Designing a minibinder against FliT

The target is the flagellar protein FliT from Zobellella denitrificans.

Target sequence: MSHLARLLELDQELLAIFEQPEQLDEAALNTRLEERGALLQAVIAEANISPEQAQALVDRSRALKQGAEQARARLAERLATMKKGQASARAYNQVKQQE

The site spans a loop at the target's Leu24 and helical stretches that mix hydrophobic residues, such as Phe18, Leu33 and Leu79, with charged ones, such as Glu69, Arg72 and Lys83. The binder has 63 residues and three helices.

Starting design: MLTEEQKKKLIKIFFLLGVIAGNSGKKEAMEIYKDVKELGISEEEFEKLFEKFEEEYKELIKN

Folding the sequences together gives this model.
């Protein structure tokens, strides 16, 4: 399998992972990023990609950046919702104890 | 109910997502801390952890 073909597979896996960020696994993300870095270096060293392949890489990199931003935003929203739920439960318990 | 280890892993996920999005450095650290301070980590502990992650992933960060 070519470095470009493996890179495409890896990027598709990452995009799928970003669609369900609540199921993100730290080790799986780390492993994929390390492999991606190595694949990019190999593609650059070979220097034999077509303009169409180069454009596809650019487009996919943009999609990965957007997917990562959206995944982070969803995790941040989940943390904020968890915090509000904890605050609401605490306030409710304090009111009951005063009665 | 998150253990201390689970909190650190979650913070690492935020960091890695930032790297993929092209964000790093002190400005990114401040934004991530705003999101994760609700986990109860002190600013000092967070800064030490973020510096460790930046060193570990410096090849990815340097563009």
């Amino acid at each position: 399998m070519s470095h470009l073909a493996r890179l495409l597979e890896l990027d598709q896996e990452l995009l799928a992972i970003f669609e369900q960020p609540e199921q993100l696994d730290e080790a799986a993300l780390n492993t994929r990023l390390e492999e991606r870095g190595a694949l990019l270096q190999a593609v650059i060293a070979e220097a034999n990609i077509s303009p169409e392949q180069a454009q596809a890489l650019v487009d996919r990199s943009r999609a990965l950046k957007q997917g990562a931003e959206q995944a982070r935003a969803r995790l941040a929203e989940r943390l904020a919702t968890m915090k509000k739920g904890q605050a609401s439960a605490r306030a409710y318990n304090q009111v009951k104890q005063q009665e | 109910m998150l253990t201390e280890e689970q909190k650190k892993k979650l913070i690492k996920i935020f960091f890695l997502l930032g790297v993929i999005a092209g964000n790093s450095g002190k400005k990114e650290a401040m934004e991530i801390y705003k999101d994760v301070k609700e986990l109860g980590i002190s600013e000092e502990e967070f800064e030490k952890l973020f510096e460790k992650f930046e060193e570990e992933y410096k090849e990815l960060i340097k563009n």

All structures and binding changes here are computed, not measured. Each step makes substitutions in the current lead, the binder's best version so far, and is compared with it.

Q: Step 1 changes Leu16 to Thr and Leu60 to Pro. Leu16, in helix 1, rests on the target's Leu29, Asn30 and Leu33, while Leu60, in helix 3, grazes that same Leu33. What happens?

A: Computed binding goes down, and the starting design stays. Thr16 keeps the target's Leu29 and hydrogen bonds to Asn30, but both positions lose Leu33, and the binder's Tyr57 leaves Asn30. Lost hydrophobic contact or a proline-disturbed helix could be responsible.

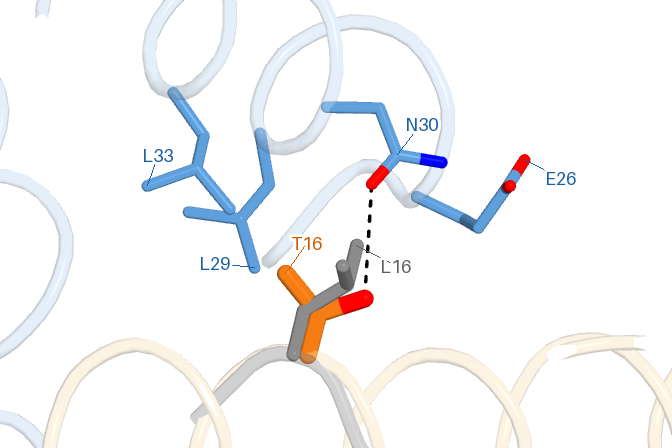
Leu16 to Thr near the target's Leu29, Asn30 and Leu33, with the old side chain gray, the new one orange and target residues blue. Throughout, dashed lines are the polar contacts of just the one model drawn; the text counts only contacts that most of the models share.

Q: Step 2 makes Leu10 to Ile and Ile20 to Val, both in helix 1. Leu10 touches the target's Leu79, and Ile20 sits against its Phe18, Leu33, Leu64 and Ala68. How does the pair fare?

A: It is predicted to bind better and becomes the current lead. Val20 keeps the same partners, while Ile10 only brushes the target's Leu79. Valine may fit more comfortably, but the contacts do not explain the gain or assign it to either substitution.

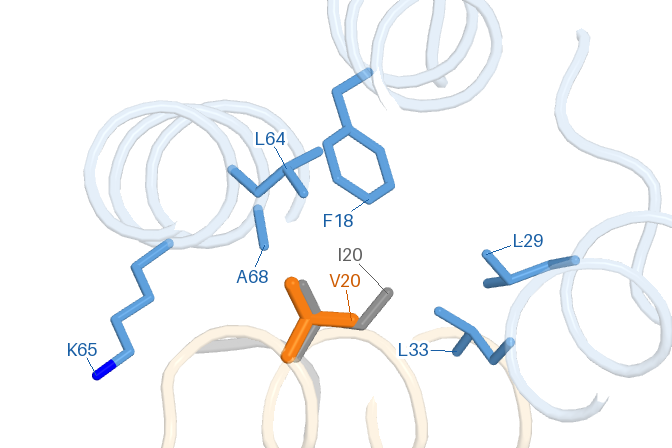
Ile20 to Val among the target's Phe18, Leu33, Leu64 and Ala68.

Q: Step 3 combines Phe14 to Val with Val20 to Ile. Phe14, in helix 1, lies across the target's Arg72, Leu75, Ala76 and Leu79, and Val20 occupies the patch around its Phe18. What follows?

A: Predicted affinity decreases sharply, and no reliable pose emerges. The starting design accommodated Ile20, so losing the broad Phe14 ring is the likelier cause.

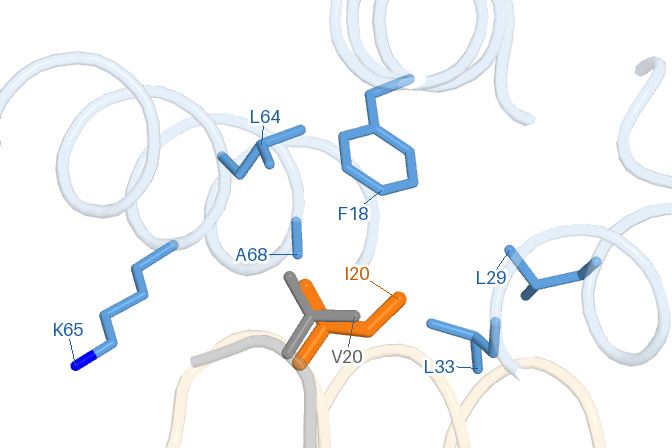
Val20 to Ile beside the target's Phe18, Leu33 and Leu64.

Q: Step 4 changes Asp35 to Glu in helix 2. Asp35 forms a salt bridge with the target's Arg72 and touches Ala76. Does length matter?

A: Computed binding holds steady, so the current lead stays. Glu35 makes the same contacts, suggesting that either acid can reach the flexible arginine.

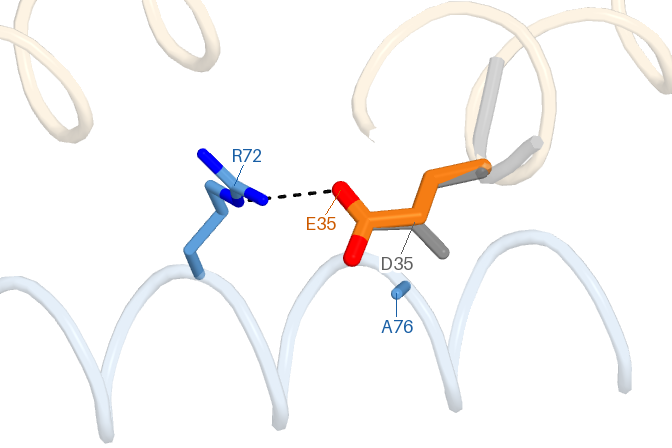
Asp35 to Glu near the target's Arg72 and Ala76.

Q: Step 5 changes Ala21 to Trp in helix 1, where alanine touches the target's Glu69. What does a large ring do here?

A: Computed binding goes down steeply, although Trp21 reaches the target's Lys65, Glu69 and Arg72. The added contacts do not explain this, but a rigid, bulky ring may sit poorly among these charges.

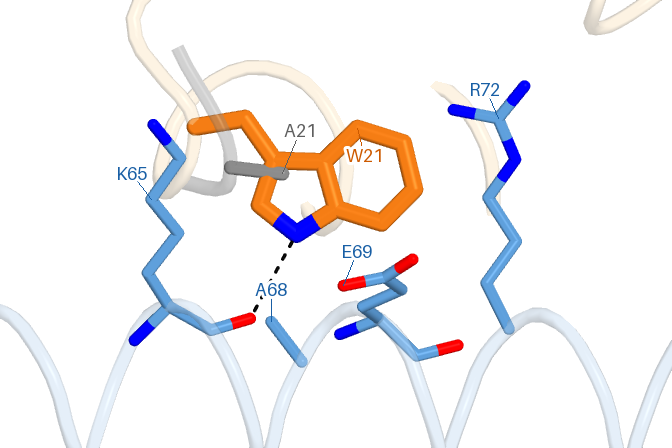
Ala21 to Trp near the target's Lys65, Glu69 and Arg72.

Q: Step 6 changes Tyr57 to Asn in helix 3. The tyrosine leans on the target's Asn30 and hydrogen bonds to it. What is the effect?

A: Predicted affinity increases, and Asn57 joins the current lead. It keeps the hydrogen bond without the packing, so a small amide may be enough for this polar partner. Elsewhere, the binder's Glu38 regains packing against the target's Lys83, and the binder's Glu28 loses its salt bridge to Arg72.

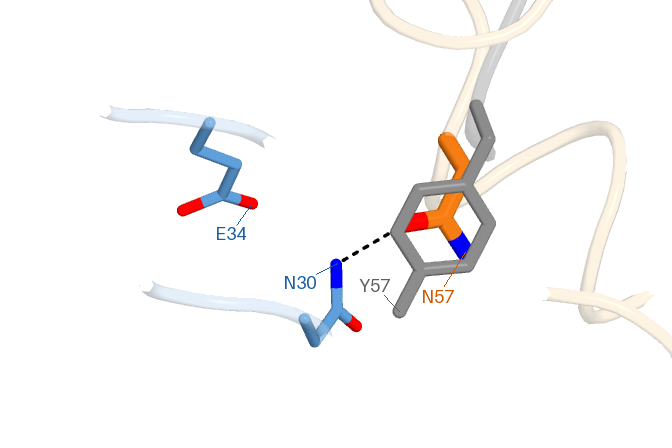
Tyr57 to Asn beside the target's Asn30 and Glu34.

Q: Step 7 changes Phe14 to Ile. The ring spans the target's Arg72, Leu75, Ala76 and Leu79. Can another hydrophobic residue stand in?

A: The variant is predicted to bind far worse. Ile14 reaches only the target's Arg72 and Leu75, and the binder's Glu31 and Asp35 lose their bonds to Arg72. A short, branched side chain probably cannot cover what the flat ring does.

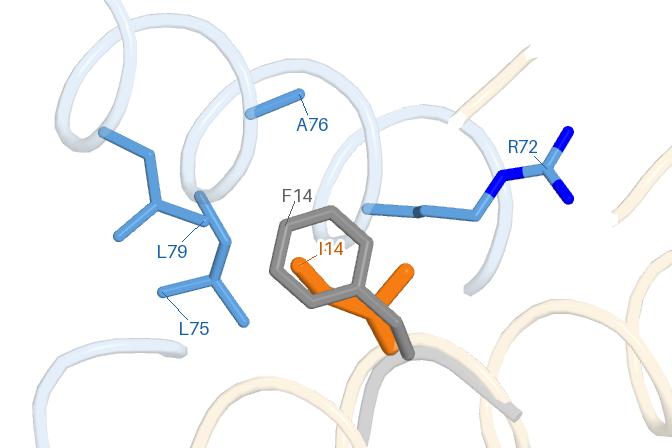
Phe14 to Ile against the target's Arg72, Leu75, Ala76 and Leu79.

Q: Step 8 changes Glu31 to Leu in helix 2. Glu31 has a backbone hydrogen bond with the target's Arg72. What comes of the swap?

A: Predicted affinity barely moves, and Glu31 stays. Leu31 finds no lasting partner, but the binder's Glu28 regains its salt bridge to the arginine, perhaps compensating.

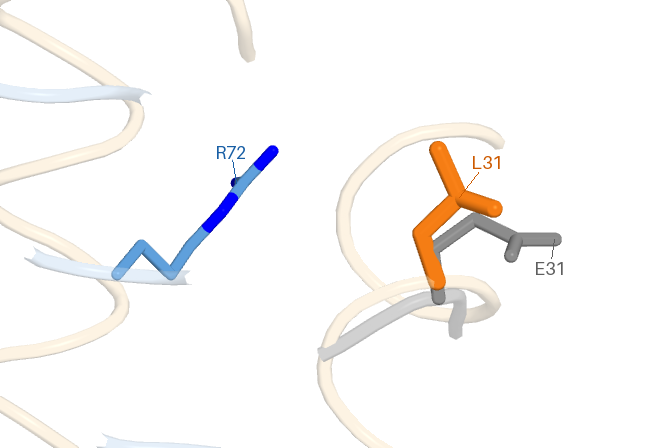
Glu31 to Leu near the target's Arg72.

Q: Step 9 makes Lys9 to Glu, Leu17 to Ala and Val20 to Ile, all in helix 1. Lys9 grazes the target's Glu26, Leu17 nestles among its Phe18, Leu24, Ala68, Ala71 and Arg72, and Val20 shares Phe18 and Ala68. What results?

A: Computed binding goes down heavily, with no trustworthy pose. Alanine probably leaves a hollow where Leu17 sat, though the three effects cannot be separated.

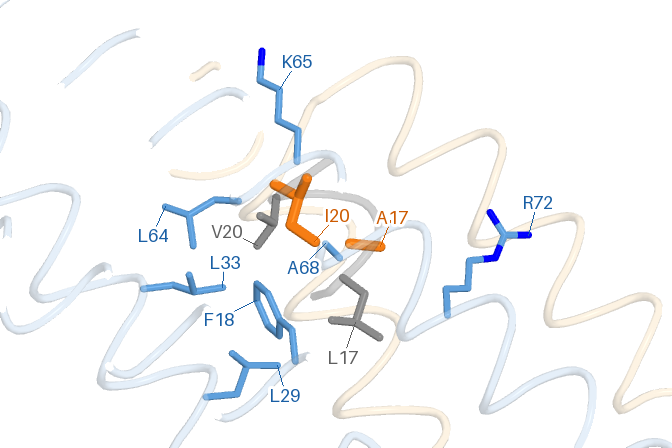
Val20 to Ile and Leu17 to Ala, overlaid on the earlier pose, near the target's Phe18, Ala68 and Arg72.

Q: Step 10 pairs Leu17 to Met with Glu38 to Asp. Leu17 fills the pocket by the target's Phe18, and Glu38, in helix 2, touches its Lys83 and forms a salt bridge there. How does this compare?

A: It is predicted to bind worse. Both new residues keep their partners, although the binder's Leu39 slips off the target's Leu79. Methionine's flexibility or aspartate's shorter reach might loosen the fit.

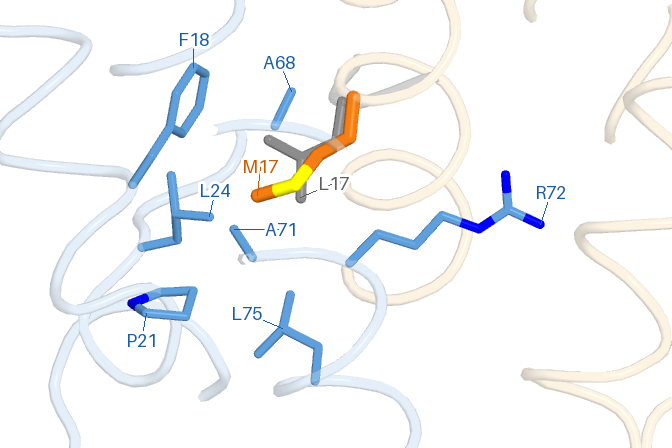
Leu17 to Met among the target's Phe18, Leu24, Ala68, Ala71 and Arg72.

Q: Step 11 changes Leu60 to Tyr. In the current lead, Leu60 rests on the target's Leu33 and Glu34. What does tyrosine bring?

A: A large decrease in predicted affinity. Tyr60 touches and hydrogen bonds to the target's Glu34 but leaves Leu33, and the binder's Asn57 loses its bond to Asn30. The ring may displace helix 3.

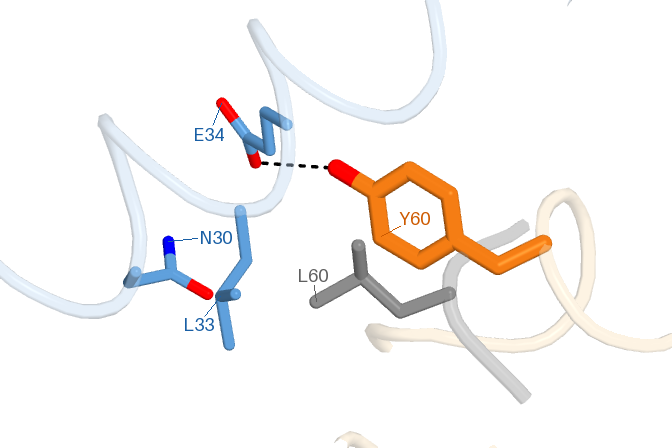
Leu60 to Tyr near the target's Asn30, Leu33 and Glu34.

Q: Step 12 changes Ala21, which touches the target's Glu69, to Met. How does a long, flexible side chain fare?

A: The variant is predicted to bind about as well, and Ala21 stays. Met21 adds the target's Ala68, while the binder's Leu17 loses Leu24. Methionine can probably bend into space that tryptophan cannot use.

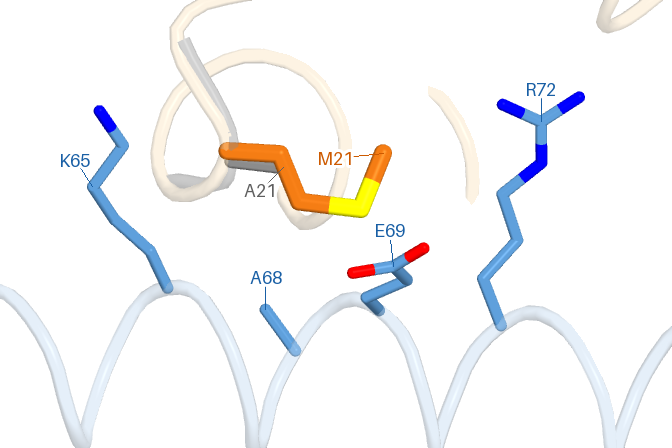
Ala21 to Met beside the target's Ala68 and Glu69.

Q: Step 13 changes Phe14 to Tyr, adding a hydroxyl to the ring that covers the target's Arg72, Leu75, Ala76 and Leu79. What changes?

A: Computed binding goes down, though less than with isoleucine. Tyr14 trades packing on the target's Ala76 for a hydrogen bond to its backbone, and the binder's Glu31 and Asp35 again lose their bonds to Arg72. The ring seems to preserve coverage while the hydroxyl disturbs its neighbors.

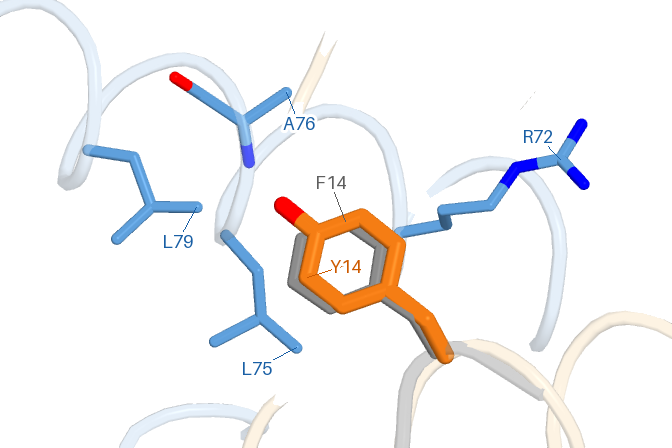
Phe14 to Tyr against the target's Arg72, Leu75, Ala76 and Leu79.

Q: Step 14 changes Leu39 to Arg in helix 2, where leucine meets the target's Leu79. What is the result?

A: Predicted affinity decreases greatly, and no dependable pose is found. A charge probably suits this hydrophobic spot poorly, and may also upset the binder's own fold.

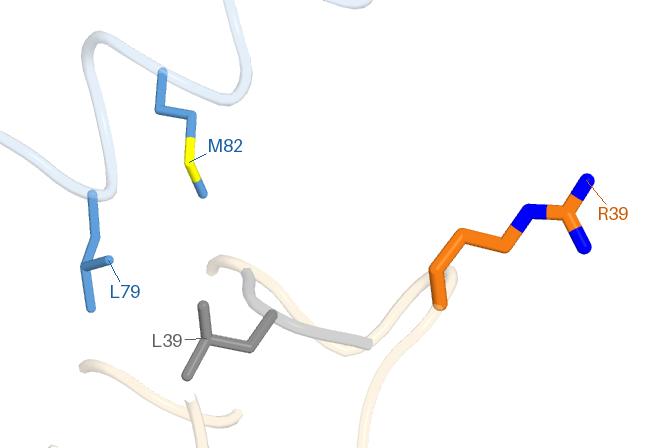
Leu39 to Arg, overlaid on the earlier pose, near the target's Leu79 and Met82.

Q: Step 15 makes Gly18 to Ala, Asp35 to Glu and Glu38 to Val. Gly18, in helix 1, has no regular target partner. Asp35 pairs with the target's Arg72 and touches Ala76, and Glu38 pairs with its Lys83. What do they do together?

A: Computed binding goes up, and all three enter the current lead. Ala18 brushes the target's Arg72, Glu35 keeps the same partners, and Val38 exchanges a salt bridge for packing against Leu79 and Lys83. The binder's Glu28 and Ile32 also engage the arginine, while Glu31 lets go. Glu35 alone was neutral, so a helix steadied by alanine or valine's hydrophobic contact may matter more.

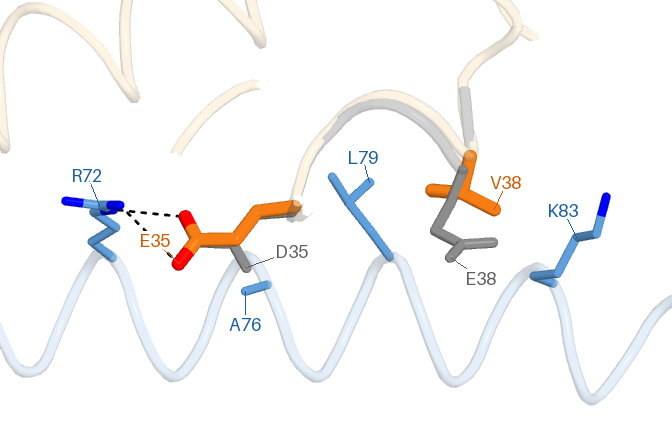
Asp35 to Glu and Glu38 to Val along the target's Arg72, Ala76, Leu79 and Lys83.

Q: Step 16 makes Lys9 to Glu, Leu17 to Ser and Val38 to Lys. Lys9 skims the target's Glu26, Leu17 sits in the pocket by its Phe18, and Val38 touches its Leu79 and Lys83. What happens?

A: This design is predicted to bind much worse, and its pose changes. Glu9 now forms a salt bridge with the target's Arg78, Ser17 only hydrogen bonds to Arg72, and Lys38 makes a backbone hydrogen bond with Lys83. Emptying the Leu17 pocket is a plausible cause, though it is not tested alone.

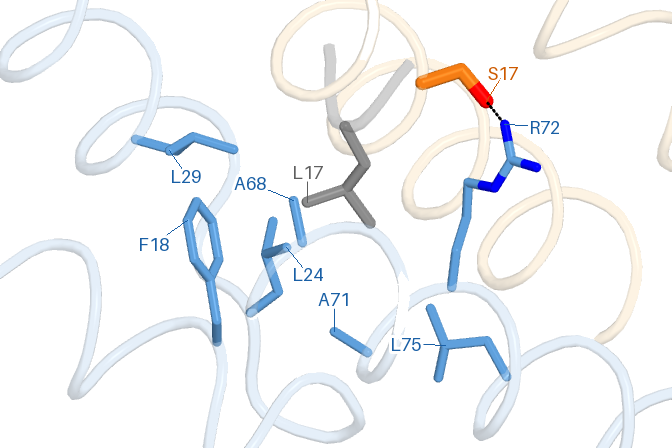
Leu17 to Ser among the target's Phe18, Leu24, Ala68 and Arg72.

Q: Step 17 changes Leu60, which lies on the target's Leu33 and Glu34, to Ile. Does branching matter?

A: Computed binding is essentially unchanged, and Leu60 stays. Ile60 keeps both partners, suggesting that either medium aliphatic side chain fits.

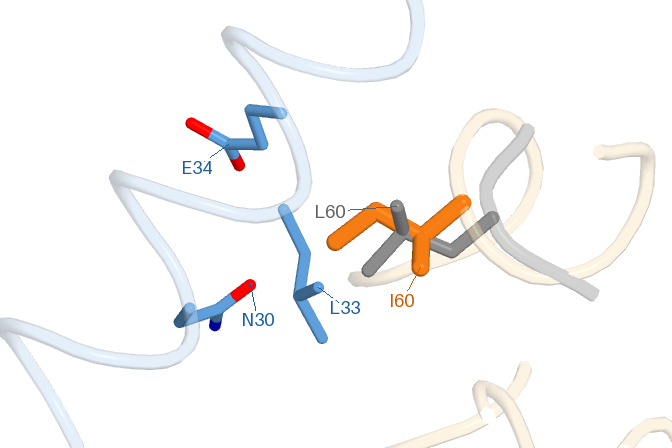
Leu60 to Ile beside the target's Leu33 and Glu34.

Q: Step 18 makes Glu28 to Tyr and Glu35 to Asp in helix 2. Both glutamates form salt bridges with the target's Arg72, and Glu35 also touches Ala76. How does the design respond?

A: Predicted affinity decreases. Asp35 keeps its contacts, but Tyr28 has no steady partner and the binder's Ile32 leaves the arginine. The two acids were interchangeable at position 35 earlier, which points to position 28, although step 6 improved while losing that salt bridge.

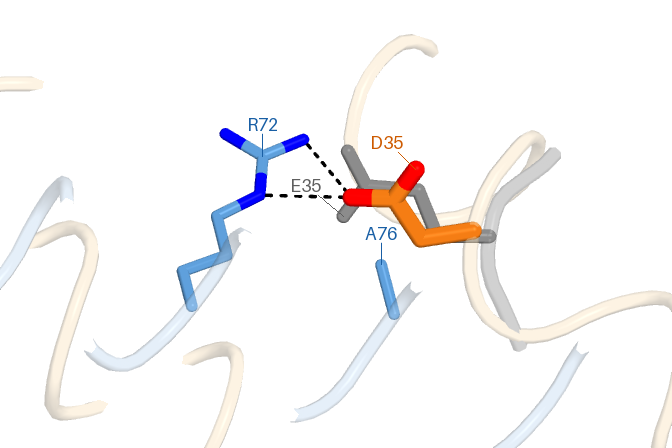
Glu35 to Asp near the target's Arg72 and Ala76.

Q: Step 19 makes Ala18 to Glu and Ala21 to Asp. Ala18 grazes the target's Arg72, and Ala21 touches its Glu69. What do the acids do?

A: Computed binding goes down sharply. Glu18 forms a salt bridge with the target's Arg72, but the binder's Glu28 and Ile32 lose that arginine, and Asp21 sits close to the like-charged Glu69. Repulsion and competition for the arginine may both contribute.

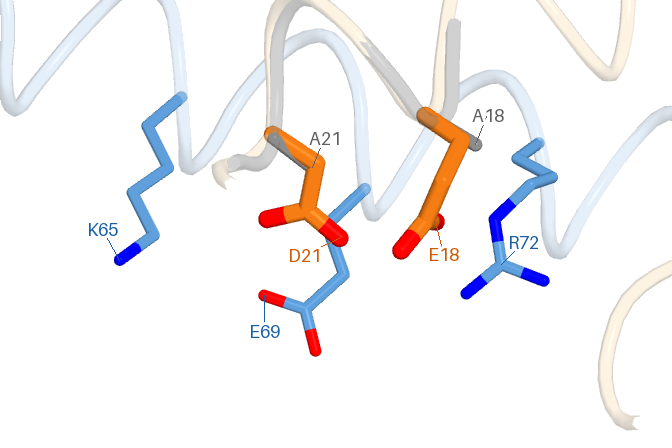
Ala21 to Asp and Ala18 to Glu near the target's Lys65, Glu69 and Arg72.

The best design is the lead from step 15, carrying Leu10 to Ile, Gly18 to Ala, Ile20 to Val, Asp35 to Glu, Glu38 to Val and Tyr57 to Asn. It is predicted to bind far better than the start, with a confidently modelled interface.

Final design: MLTEEQKKKIIKIFFLLAVVAGNSGKKEAMEIYKEVKVLGISEEEFEKLFEKFEEENKELIKN

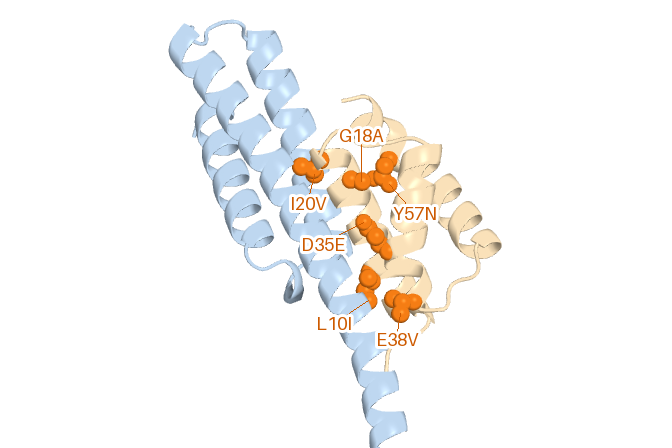
The final complex, with the target pale blue, the binder pale orange and side chains that differ from the start as orange spheres.

The predictions favor a hydrophobic face on the binder's helix 1: phenylalanine at 14 across the target's Leu75 and Leu79, leucine at 16 against Leu33, and leucine at 17 and valine at 20 around Phe18. On helix 2, they favor acids at 28 and 35 for the target's Arg72, and hydrophobic residues at 38 and 39 for Leu79. Helix 3 does best with asparagine at 57 facing the target's Asn30 and leucine or isoleucine at 60. Support for positions 16, 17, 20, 28 and 38 comes from combined substitutions and is less certain.

The predictions disfavor replacing Phe14, shrinking Leu17, large rings at 21 or 60, arginine at 39 and, probably, an acid facing the target's Glu69. Here, a new hydrogen bond or salt bridge seldom appears to repay disturbed hydrophobic packing.